Our target is an AIDA repeat-containing protein from Escherichia coli: INTDIVSGLQQIMANGTAEGSIINGGSQVVNEGGLAENSVLNDGGTLDVREKGSATGIQQSSQGALVATTRATRVTGTRADGVAFSIEQGAANNILLANGGVLTVESDTSSDKTQVNMGGREIVKTKATATGRTLTGGEQIVEGVANETTINDGGI

Our starting binder is an antibody Fv: VH: EVQLVESGGGLVQPGGSLRLSCAASGYTFTDYYINWVRQAPGKGLEWVGWINTNSGRTTYAADFKRRFTFSLDTSKSTAYLQMNSLRAEDTAVYYCAKATFGGPFFGSNLDVWGQGTLVTVSS VL: DIQLTQSPSSLSASVGDRVTITCSASQDIYEYLNWYQQKPGKAPKVLIYFADFLQSGVPSRFSGSGSGTDFTLTISSLQPEDFATYYCQQSLVSPATFGQGTKVEIK

The predicted pose of the binder on its target:
């Protein structure tokens, strides 16, 4: 079902599925057991994939806010720059965080090559590992281990 | 020092109009949204809306959409709130506040507030 | 619109007391809740964001907890400067809404 989310909230509950949602300033939340397929996450929109939720085929604009956790069942998509990103089996790769985007790297899980731009935030929990991050105007909160972080103008 | 300063408040009769200003300094104005929040005397806080200082896109709480308009002068790092068709219940201190992230929601909070400017609507 | 209800509306406490304020949302707002402090004649000041993250510069005696519909702000040992009104605010959807406030007064 194609839904254009301009300023409201779409919640996908257990066993629920949404297909082809266009997120243009509203929010899509994928709860445990829910599935979002092929969502288009535009500037000003937010896509939040909760623990044990799934979102696949995401097309993320440079200012689309992705909120996710490494305990999501599956988060996959393509960034505006063409880079594929994923969260699978407790491993996050190439996640882009901007404009209110947040990645929580949970205990005993990992992230690699997270891009944290202005308004983005990566939270690295105790016993979690984040490697190869790039901070360009973004923020990190580290309780675990962060390795090989690159900080550009405005990163913290 | 990041600072917001509101101005333009005052006494106005019902049905009147007033334009409030929010002058920002100490940061890159276009990086963060400006929110407007009001507080009637002795009452709680009420969100009026926000403006994306980079794109000019606005969102208003439903009660204000028809009477209130946000605008910007980015060359002066200033946001404006144009209030029309004012009513007695619009009497309040009006604050502008800077969001901490670019988006209007989701963990965003209002980390820097101006001192407020009082608008009194009375005949 | 998401309604936030704070409890209690007011309380009296002594310096050193543990103070707990609750905020209940009319629907699931996950962790998208902020807490603000406001002293008379002053603008609000953010204390806690995303339910439990402490804003920079805020004393560690303040803490937040909760998710979903029920949230708590705790002041572990009340200080003289903490007598103020506290507001919760949801940031999940437009319009952003505030609780009605909790006034903390000296006993």
């Amino acid at each position: 079902i194609n839904t254009d989310i301009v300023s409201g909230l779409q919640q996908i509950m257990a066993n629920g599925t949404a297909e082809g949602s266009i997120i243009n300033g509203g929010s899509q939340v994928v709860n445990e057991g829910g599935l979002a397929e092929n969502s288009v996450l535009n500037d000003g929109g937010t896509l939040d994939v909760r623990e044990k939720g799934s979102a696949t085929g995401i097309q993320q604009s440079s200012q689309g806010a992705l909120v996710a956790t490494t305990r999501a069942t599956r988060v996959t998509g393509t960034r505006a720059d063409g880079v594929a990103f994923s969260i699978e089996q407790g491993a996050a790769n190439n996640i882009l965080l901007a404009n209110g985007g947040v990645l929580t790297v949970e205990s005993d899980t990992s992230s690699d090559k997270t891009q944290v731009n202005m308004g983005g935030r990566e939270i690295v929990k105790t016993k979690a590992t984040a490697t190869g991050r790039t901070l360009t105007g973004g923020e990190q909160i580290v309780e675990g281990v962060a390795n090989e972080t690159t900080i550009n103008d405005g990163g913290i | 020092e990041v600072q917001l300063v509101e101005s333009g408040g005052g006494l106005v009769q019902p049905g009147g109009s007033l334009r409030l200003s929010c002058a920002a300094s100490g940061y890159t104005f276009t990086d963060y949204y400006i929110n407007w929040v009001r507080q009637a005397p002795g009452k709680g806080l009420e969100w009026v809306g926000w403006i994306n200082t980079n794109s000019g896109r606005t969102t208003y709480a439903a009660d204000f959409k028809r009477r209130f308009t946000f605008s910007l002068d980015t060359s002066k790092s200033t946001a404006y709130l144009q209030m029309n068709s004012l009513r007695a219940e619009d009497t309040a201190v009006y604050y502008c506040a800077k969001a901490t992230f670019g988006g209007p929601f989701f963990g965003s909070n209002l980390d820097v507030w101006g001192q407020g400017t009082l608008v009194t609507v009375s005949s | 619109d998401i309604q936030l209800t704070q409890s209690p509306s007011s309380l009296s406490a002594s310096v050193g007391d543990r103070v707990t304020i609750t905020c209940s949302a009319s629907q699931d707002i996950y962790e998208y809740l902020n807490w603000y402090q406001q002293k008379p004649g002053k603008a609000p000041k953010v204390l806690i964001y995303f339910a439990d993250f402490l804003q920079s510069g805020v004393p560690s005696r303040f803490s937040g907890s909760g998710s979903g519909t029920d949230f708590t702000l705790t002041i572990s040992s009340l200080q003289p400067e903490d007598f103020a009104t506290y507001y919760c605010q949801q940031s999940l959807v437009s319009p952003a809404t505030f609780g009605q406030g909790t006034k903390v007064e000296i006993k």

Numbering runs sequentially along each chain. Binder residues carry VH or VL, and all others belong to the target. Every structure and binding outcome we discuss is computed, not measured.

The site is a surface of strands bordered by glycine-rich loops. VL Y30 hydrogen-bonds to Q11 and N31, VL E31 forms a salt bridge with R50, and VL Y32 hydrogen-bonds to D48. VL L92 and VL V93 cover L9, while VL F53 lies against R121, I123 and I141. From CDR-H3, VH F101 meets G100 and G119, and VH F106 rests on T46.

We begin with VH F106→I and VL Y32→S, under which the interface is predicted to become far weaker. The variant has no reliable placement on the target. Serine is probably too short to reach D48 as tyrosine does, but the ring on T46 is also gone, so we cannot divide the blame.

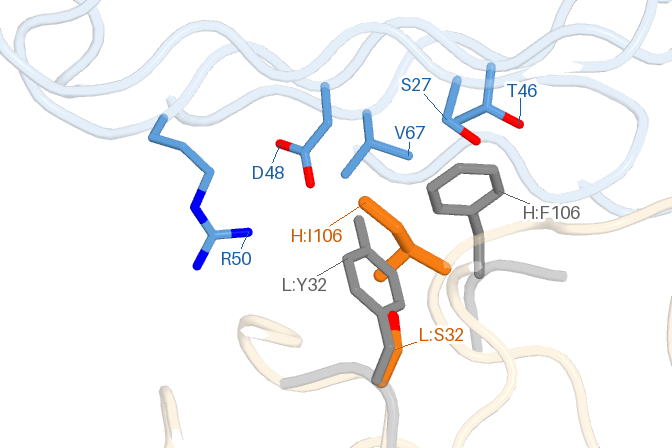
VH F106→I and VL Y32→S, laid onto the earlier pose near T46 and D48, with old side chains gray, new ones orange and target residues blue. These views use one predicted model apiece and draw its polar contacts as dashes; some don't hold up in repeat predictions, and the text doesn't count them.

In trial two, per the model, VH F105→N with VH F106→L probably boosts affinity. The ring of VH F105 only grazes G25, and asparagine makes no lasting contact. VH L106 keeps T46 and adds S27, while VL F53 slips off R121. Shedding an underused ring or fitting leucine against the strands may help. This becomes our working design.

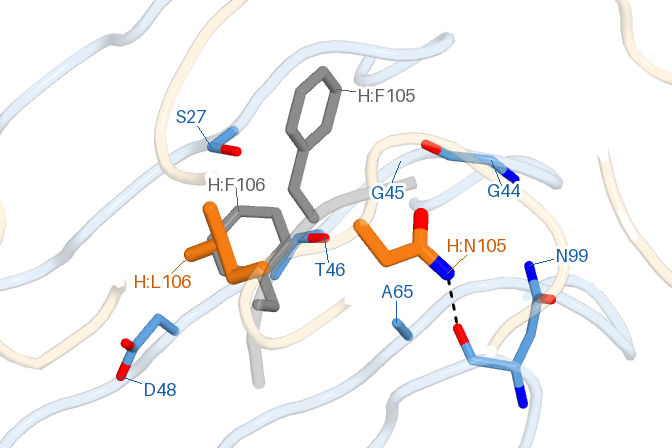
VH F105→N and VH F106→L, with S27, G44, T46 and N99.

In the VH G102→F variant, predicted binding is far stronger than in the working design. The backbone hydrogen bond to N99 survives, and the new ring lies on D43 and G44, plausibly covering loop surface that glycine leaves bare. Elsewhere VH R57 settles against V6, giving up its bond to the N24 backbone, while VH P104 gains G25 and VL F50 gains V102. We carry this mutation forward.

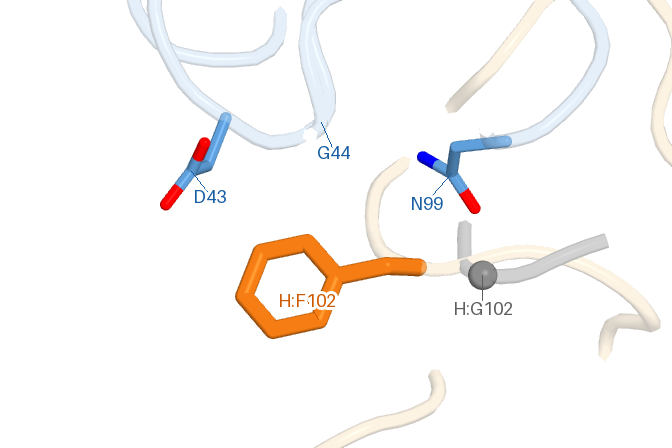
VH G102→F beside D43, G44 and N99.

Introduced together, VH F101→S, VH P104→L and VL F53→E are a large predicted setback. No convincing complex emerges. The original residues cover N99 and G100, G25, and the V102, R121 and I123 patch, respectively. Trading aromatic rings for polar groups may sacrifice too much buried surface.

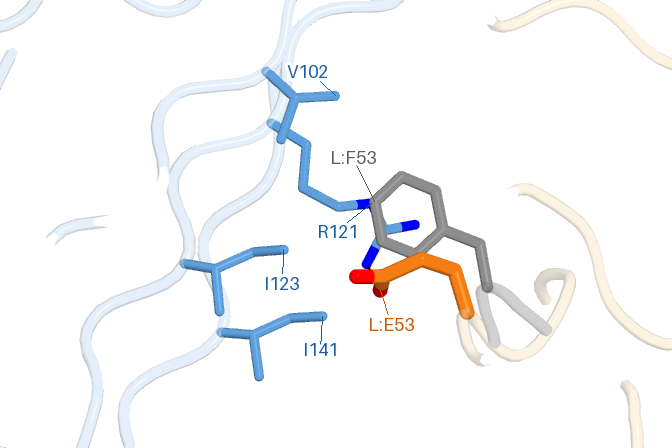
VL F53→E, with V102, R121, I123 and I141.

Next comes the binder carrying VH R57→D, VH L106→R and VL Y32→N, which is expected to fall far short of the working design. It finds no dependable binding position. These mutations disturb contacts with V6, with S27 and T46, and with D48, changing charge as well as shape, so no single cause stands out.

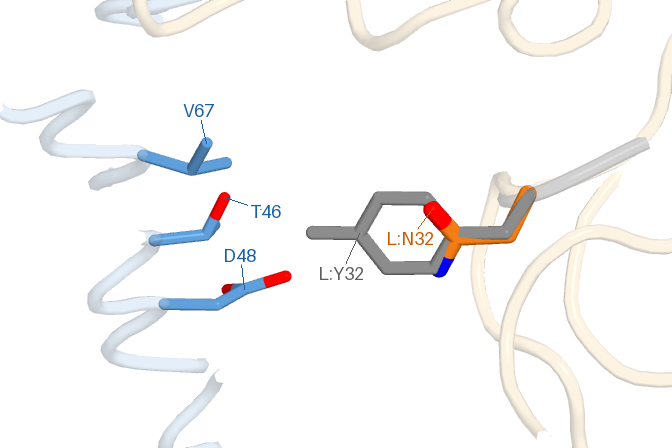
VL Y32→N, laid onto the earlier pose near T46, D48 and V67.

Once VH F102→P and VH L106→F are made, the binder is predicted to grip far more loosely. Proline touches N99 but has no backbone NH to donate, and both the hydrogen bond and the ring's contacts with D43 and G44 disappear. VH F106 meets G100 instead of S27 and T46. We keep neither mutation.

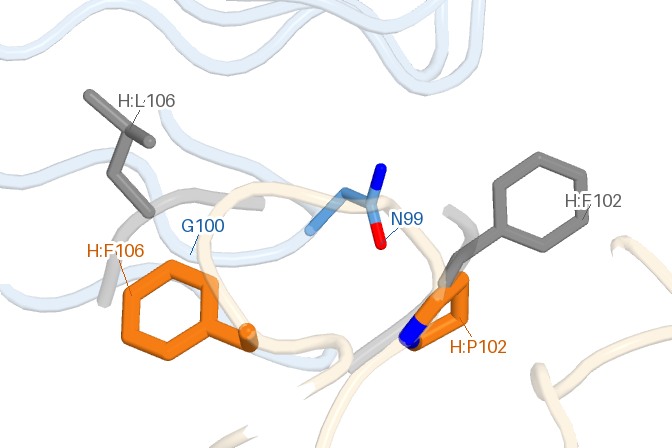
VH F102→P and VH L106→F near N99 and G100, with the old binder laid onto the new pose.

Under VH A99→N, VH L110→M and VL L54→E, the modelled interface becomes stronger. Neither VH position holds the target before or after, and VL 54 only brushes R121 either way, so direct contacts do not explain the gain. CDR-H3 may settle differently: VH P104 now meets G44, and VH N105 bonds to G44 backbone to backbone, although VL F50 leaves V102. All three mutations join the working design.

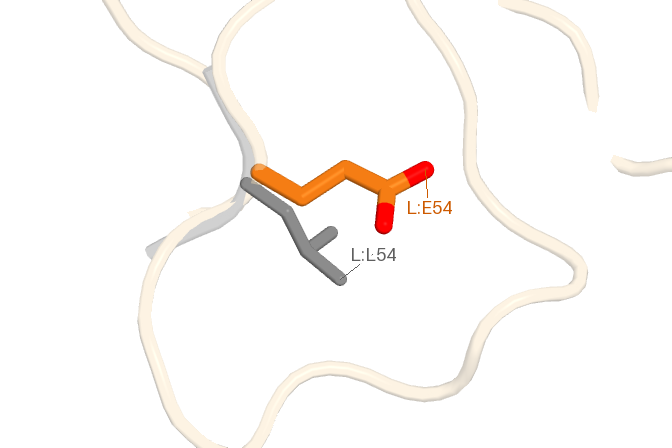
VL L54→E, with no target residue close enough to draw.

In trial eight, the model suggests that VH P104→Y with VH L106→N leaves affinity about the same. Tyrosine exchanges G25 and G44 for S7 and G26, making a backbone bond with G26. Asparagine gives up T46, touches G26 and hydrogen-bonds to S27, while VH N105 loses its G44 bond. Gains seem to offset losses, and the working design stays.

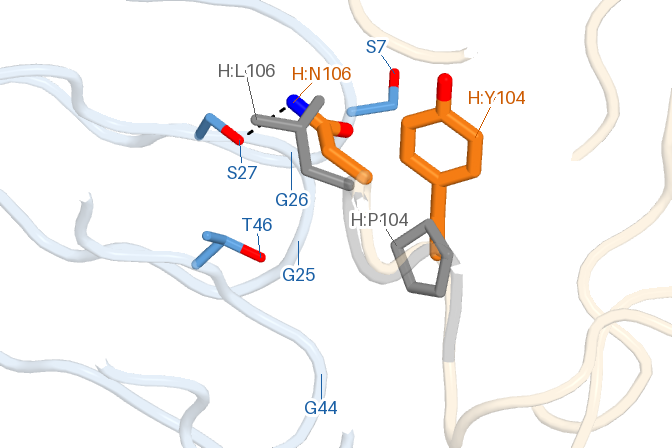
VH P104→Y and VH L106→N among S7, G25, G26, S27, G44 and T46.

In the variant with VH F101→I and VH F102→G, computed binding is much weaker. Isoleucine retains N99 and G100 but misses G119. Glycine keeps the N99 hydrogen bond but uncovers D43 and G44, and VH N105 also lets go of G44. This fits the earlier benefit of the VH F102 ring, though both mutations may contribute.

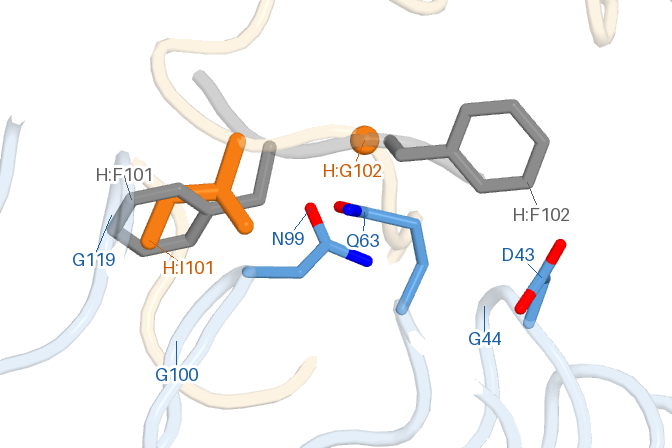
VH F101→I and VH F102→G, with D43, G44, N99, G100 and G119.

Restoring starting residues through VH F102→G, VH N105→F and VH L106→F is a major setback for predicted binding. The binder shifts, and VH F106 spreads over T46, V67, G100, G101 and V102. Yet the ring on D43 and G44 is gone, and VH F105 merely skims S7 and G25, whereas asparagine bonds to G44 and N99. Broader contact at one residue need not mean a better interface.

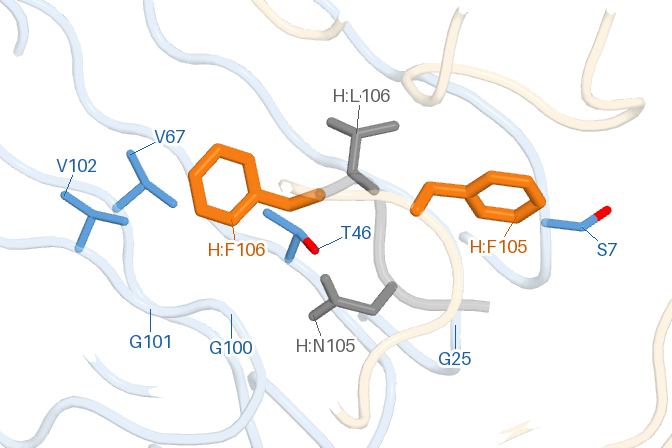
VH N105→F and VH L106→F, with S7, G25, T46, V67 and V102.

Now take the binder carrying just VH F102→G and VH L106→F, which greatly underperforms the working design in the prediction. Again the binder moves. Glycine scarcely reaches N99, and VH F106 sits on V67 and G100. VH N105 remains but loses its bonds to G44 and N99, so keeping that asparagine is not enough.

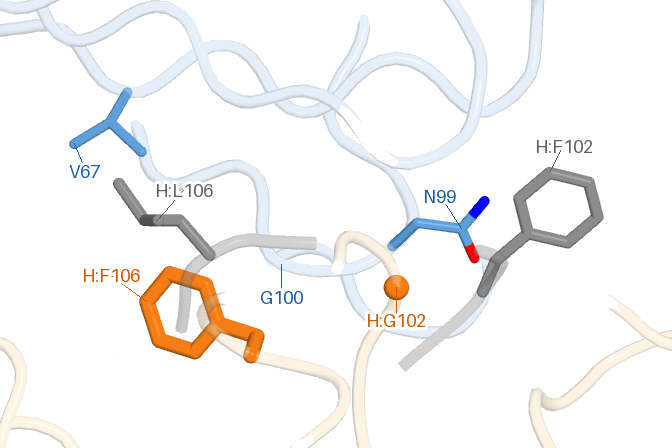
VH F102→G and VH L106→F near V67, N99 and G100, with the old binder laid onto the new pose.

Once VL Y49→F, VL F53→D and VL L92→A are made, we expect a far looser grip. Aspartate gains a salt bridge with R121 but surrenders the ring's coverage of V102 and I123. Alanine hardly reaches L9, where leucine sits snugly, and framework position VL 49 only grazes R121 either way. A new charge pair apparently cannot repay the lost nonpolar contact.

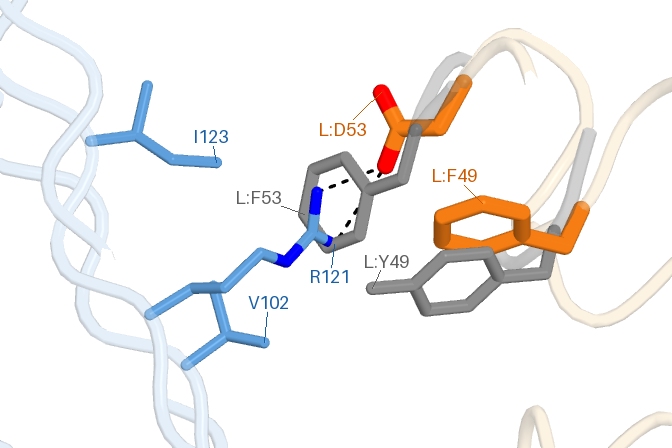
VL Y49→F and VL F53→D beside V102, R121 and I123.

Under VH P104→L and VL Y32→V, the predicted interface weakens sharply, leaving no trustworthy arrangement to inspect. The proline on G25 and G44 is gone, and valine's side chain cannot hydrogen-bond to D48. Either could matter.

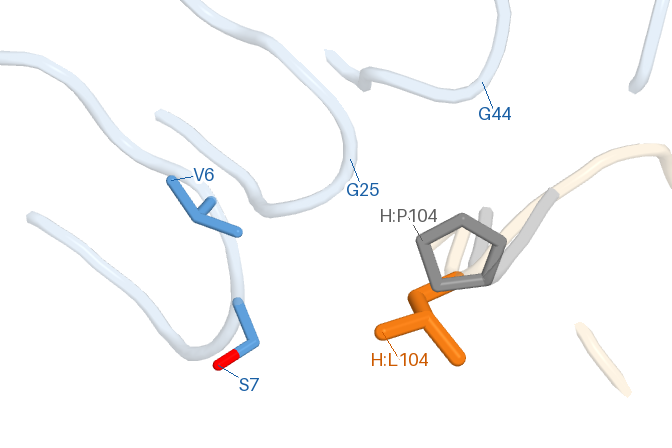
VH P104→L, with V6, S7, G25 and G44.

Per the model, VL Y32→E alone probably lowers affinity by a wide margin. Again there is no settled complex, and here one mutation is responsible. Glutamate removes the ring and the hydroxyl that bonds to D48, and would likely repel that aspartate. Neutral replacements also appear only in poorly faring variants, which suggests that the tyrosine itself matters.

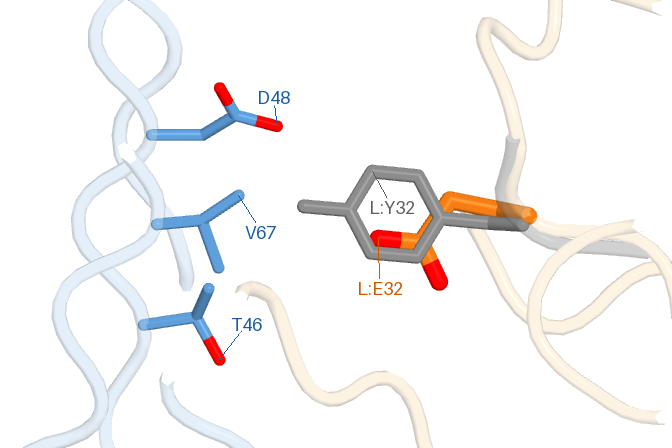
VL Y32→E, laid onto the earlier pose near T46, D48 and V67.

In the variant with VH P104→M and VH L106→F, predicted binding is stronger than in the working design. Methionine keeps G44 but leaves G25. VH F106 trades S27 and T46 for G8 and a backbone bond with G25. VH N105 moves its hydrogen bonds from G44 and N99 to the S7 and G25 backbones, and VH F101 loses G119. Unlike the earlier returns to VH F106, this one retains VH F102 and adds methionine, so the loop's context seems to matter. We keep both mutations.

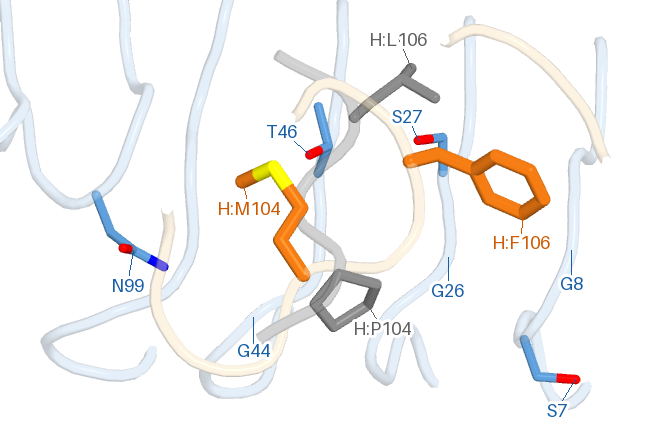
VH P104→M and VH L106→F among S7, G8, S27, G44 and T46.

That gives us the best design overall, with a confidently modelled interface and far better predicted binding than the start. It carries VH A99→N, VH G102→F, VH P104→M, VH F105→N, VH L110→M and VL L54→E, with VH 106 back at phenylalanine.

Its sequence is: VH: EVQLVESGGGLVQPGGSLRLSCAASGYTFTDYYINWVRQAPGKGLEWVGWINTNSGRTTYAADFKRRFTFSLDTSKSTAYLQMNSLRAEDTAVYYCAKNTFFGMNFGSNMDVWGQGTLVTVSS VL: DIQLTQSPSSLSASVGDRVTITCSASQDIYEYLNWYQQKPGKAPKVLIYFADFEQSGVPSRFSGSGSGTDFTLTISSLQPEDFATYYCQQSLVSPATFGQGTKVEIK

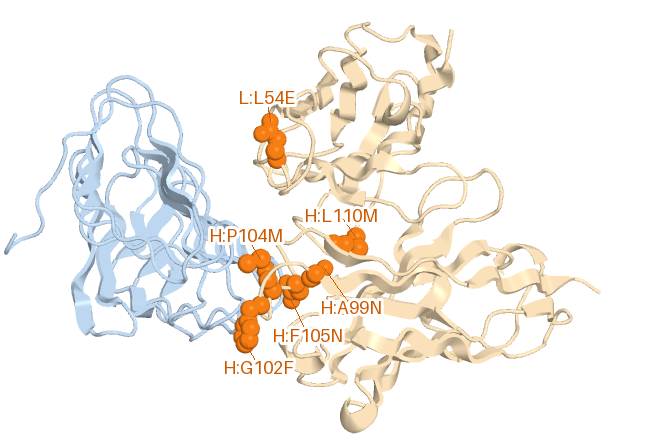
The whole final complex, target pale blue and binder pale orange, with side chains that differ from the start as orange spheres.

So what does this target want? The predictions most clearly favor two aromatics, each tested alone: phenylalanine at VH 102, finally resting on D43 and Q63 with its backbone bonded to N99, and tyrosine at VL 32, hydrogen-bonded to D48.

Combined mutations suggest keeping bulky nonpolar side chains at VH 101 over N99 and G100, at VL 53 over V102, R121 and I123, and at VL 92 over L9. Among the glycine-rich loops, the predictions favor hydrogen bonds to exposed backbone, as made by VH N105, while VH 104 and VH 106 accept several pairings and do best as methionine and phenylalanine. VL Y30, VL E31 and VL V93 make the same contacts at start and finish but remain untested.

The predictions argue against glycine or proline at VH 102, an acid facing D48, and giving up nonpolar coverage for a salt bridge.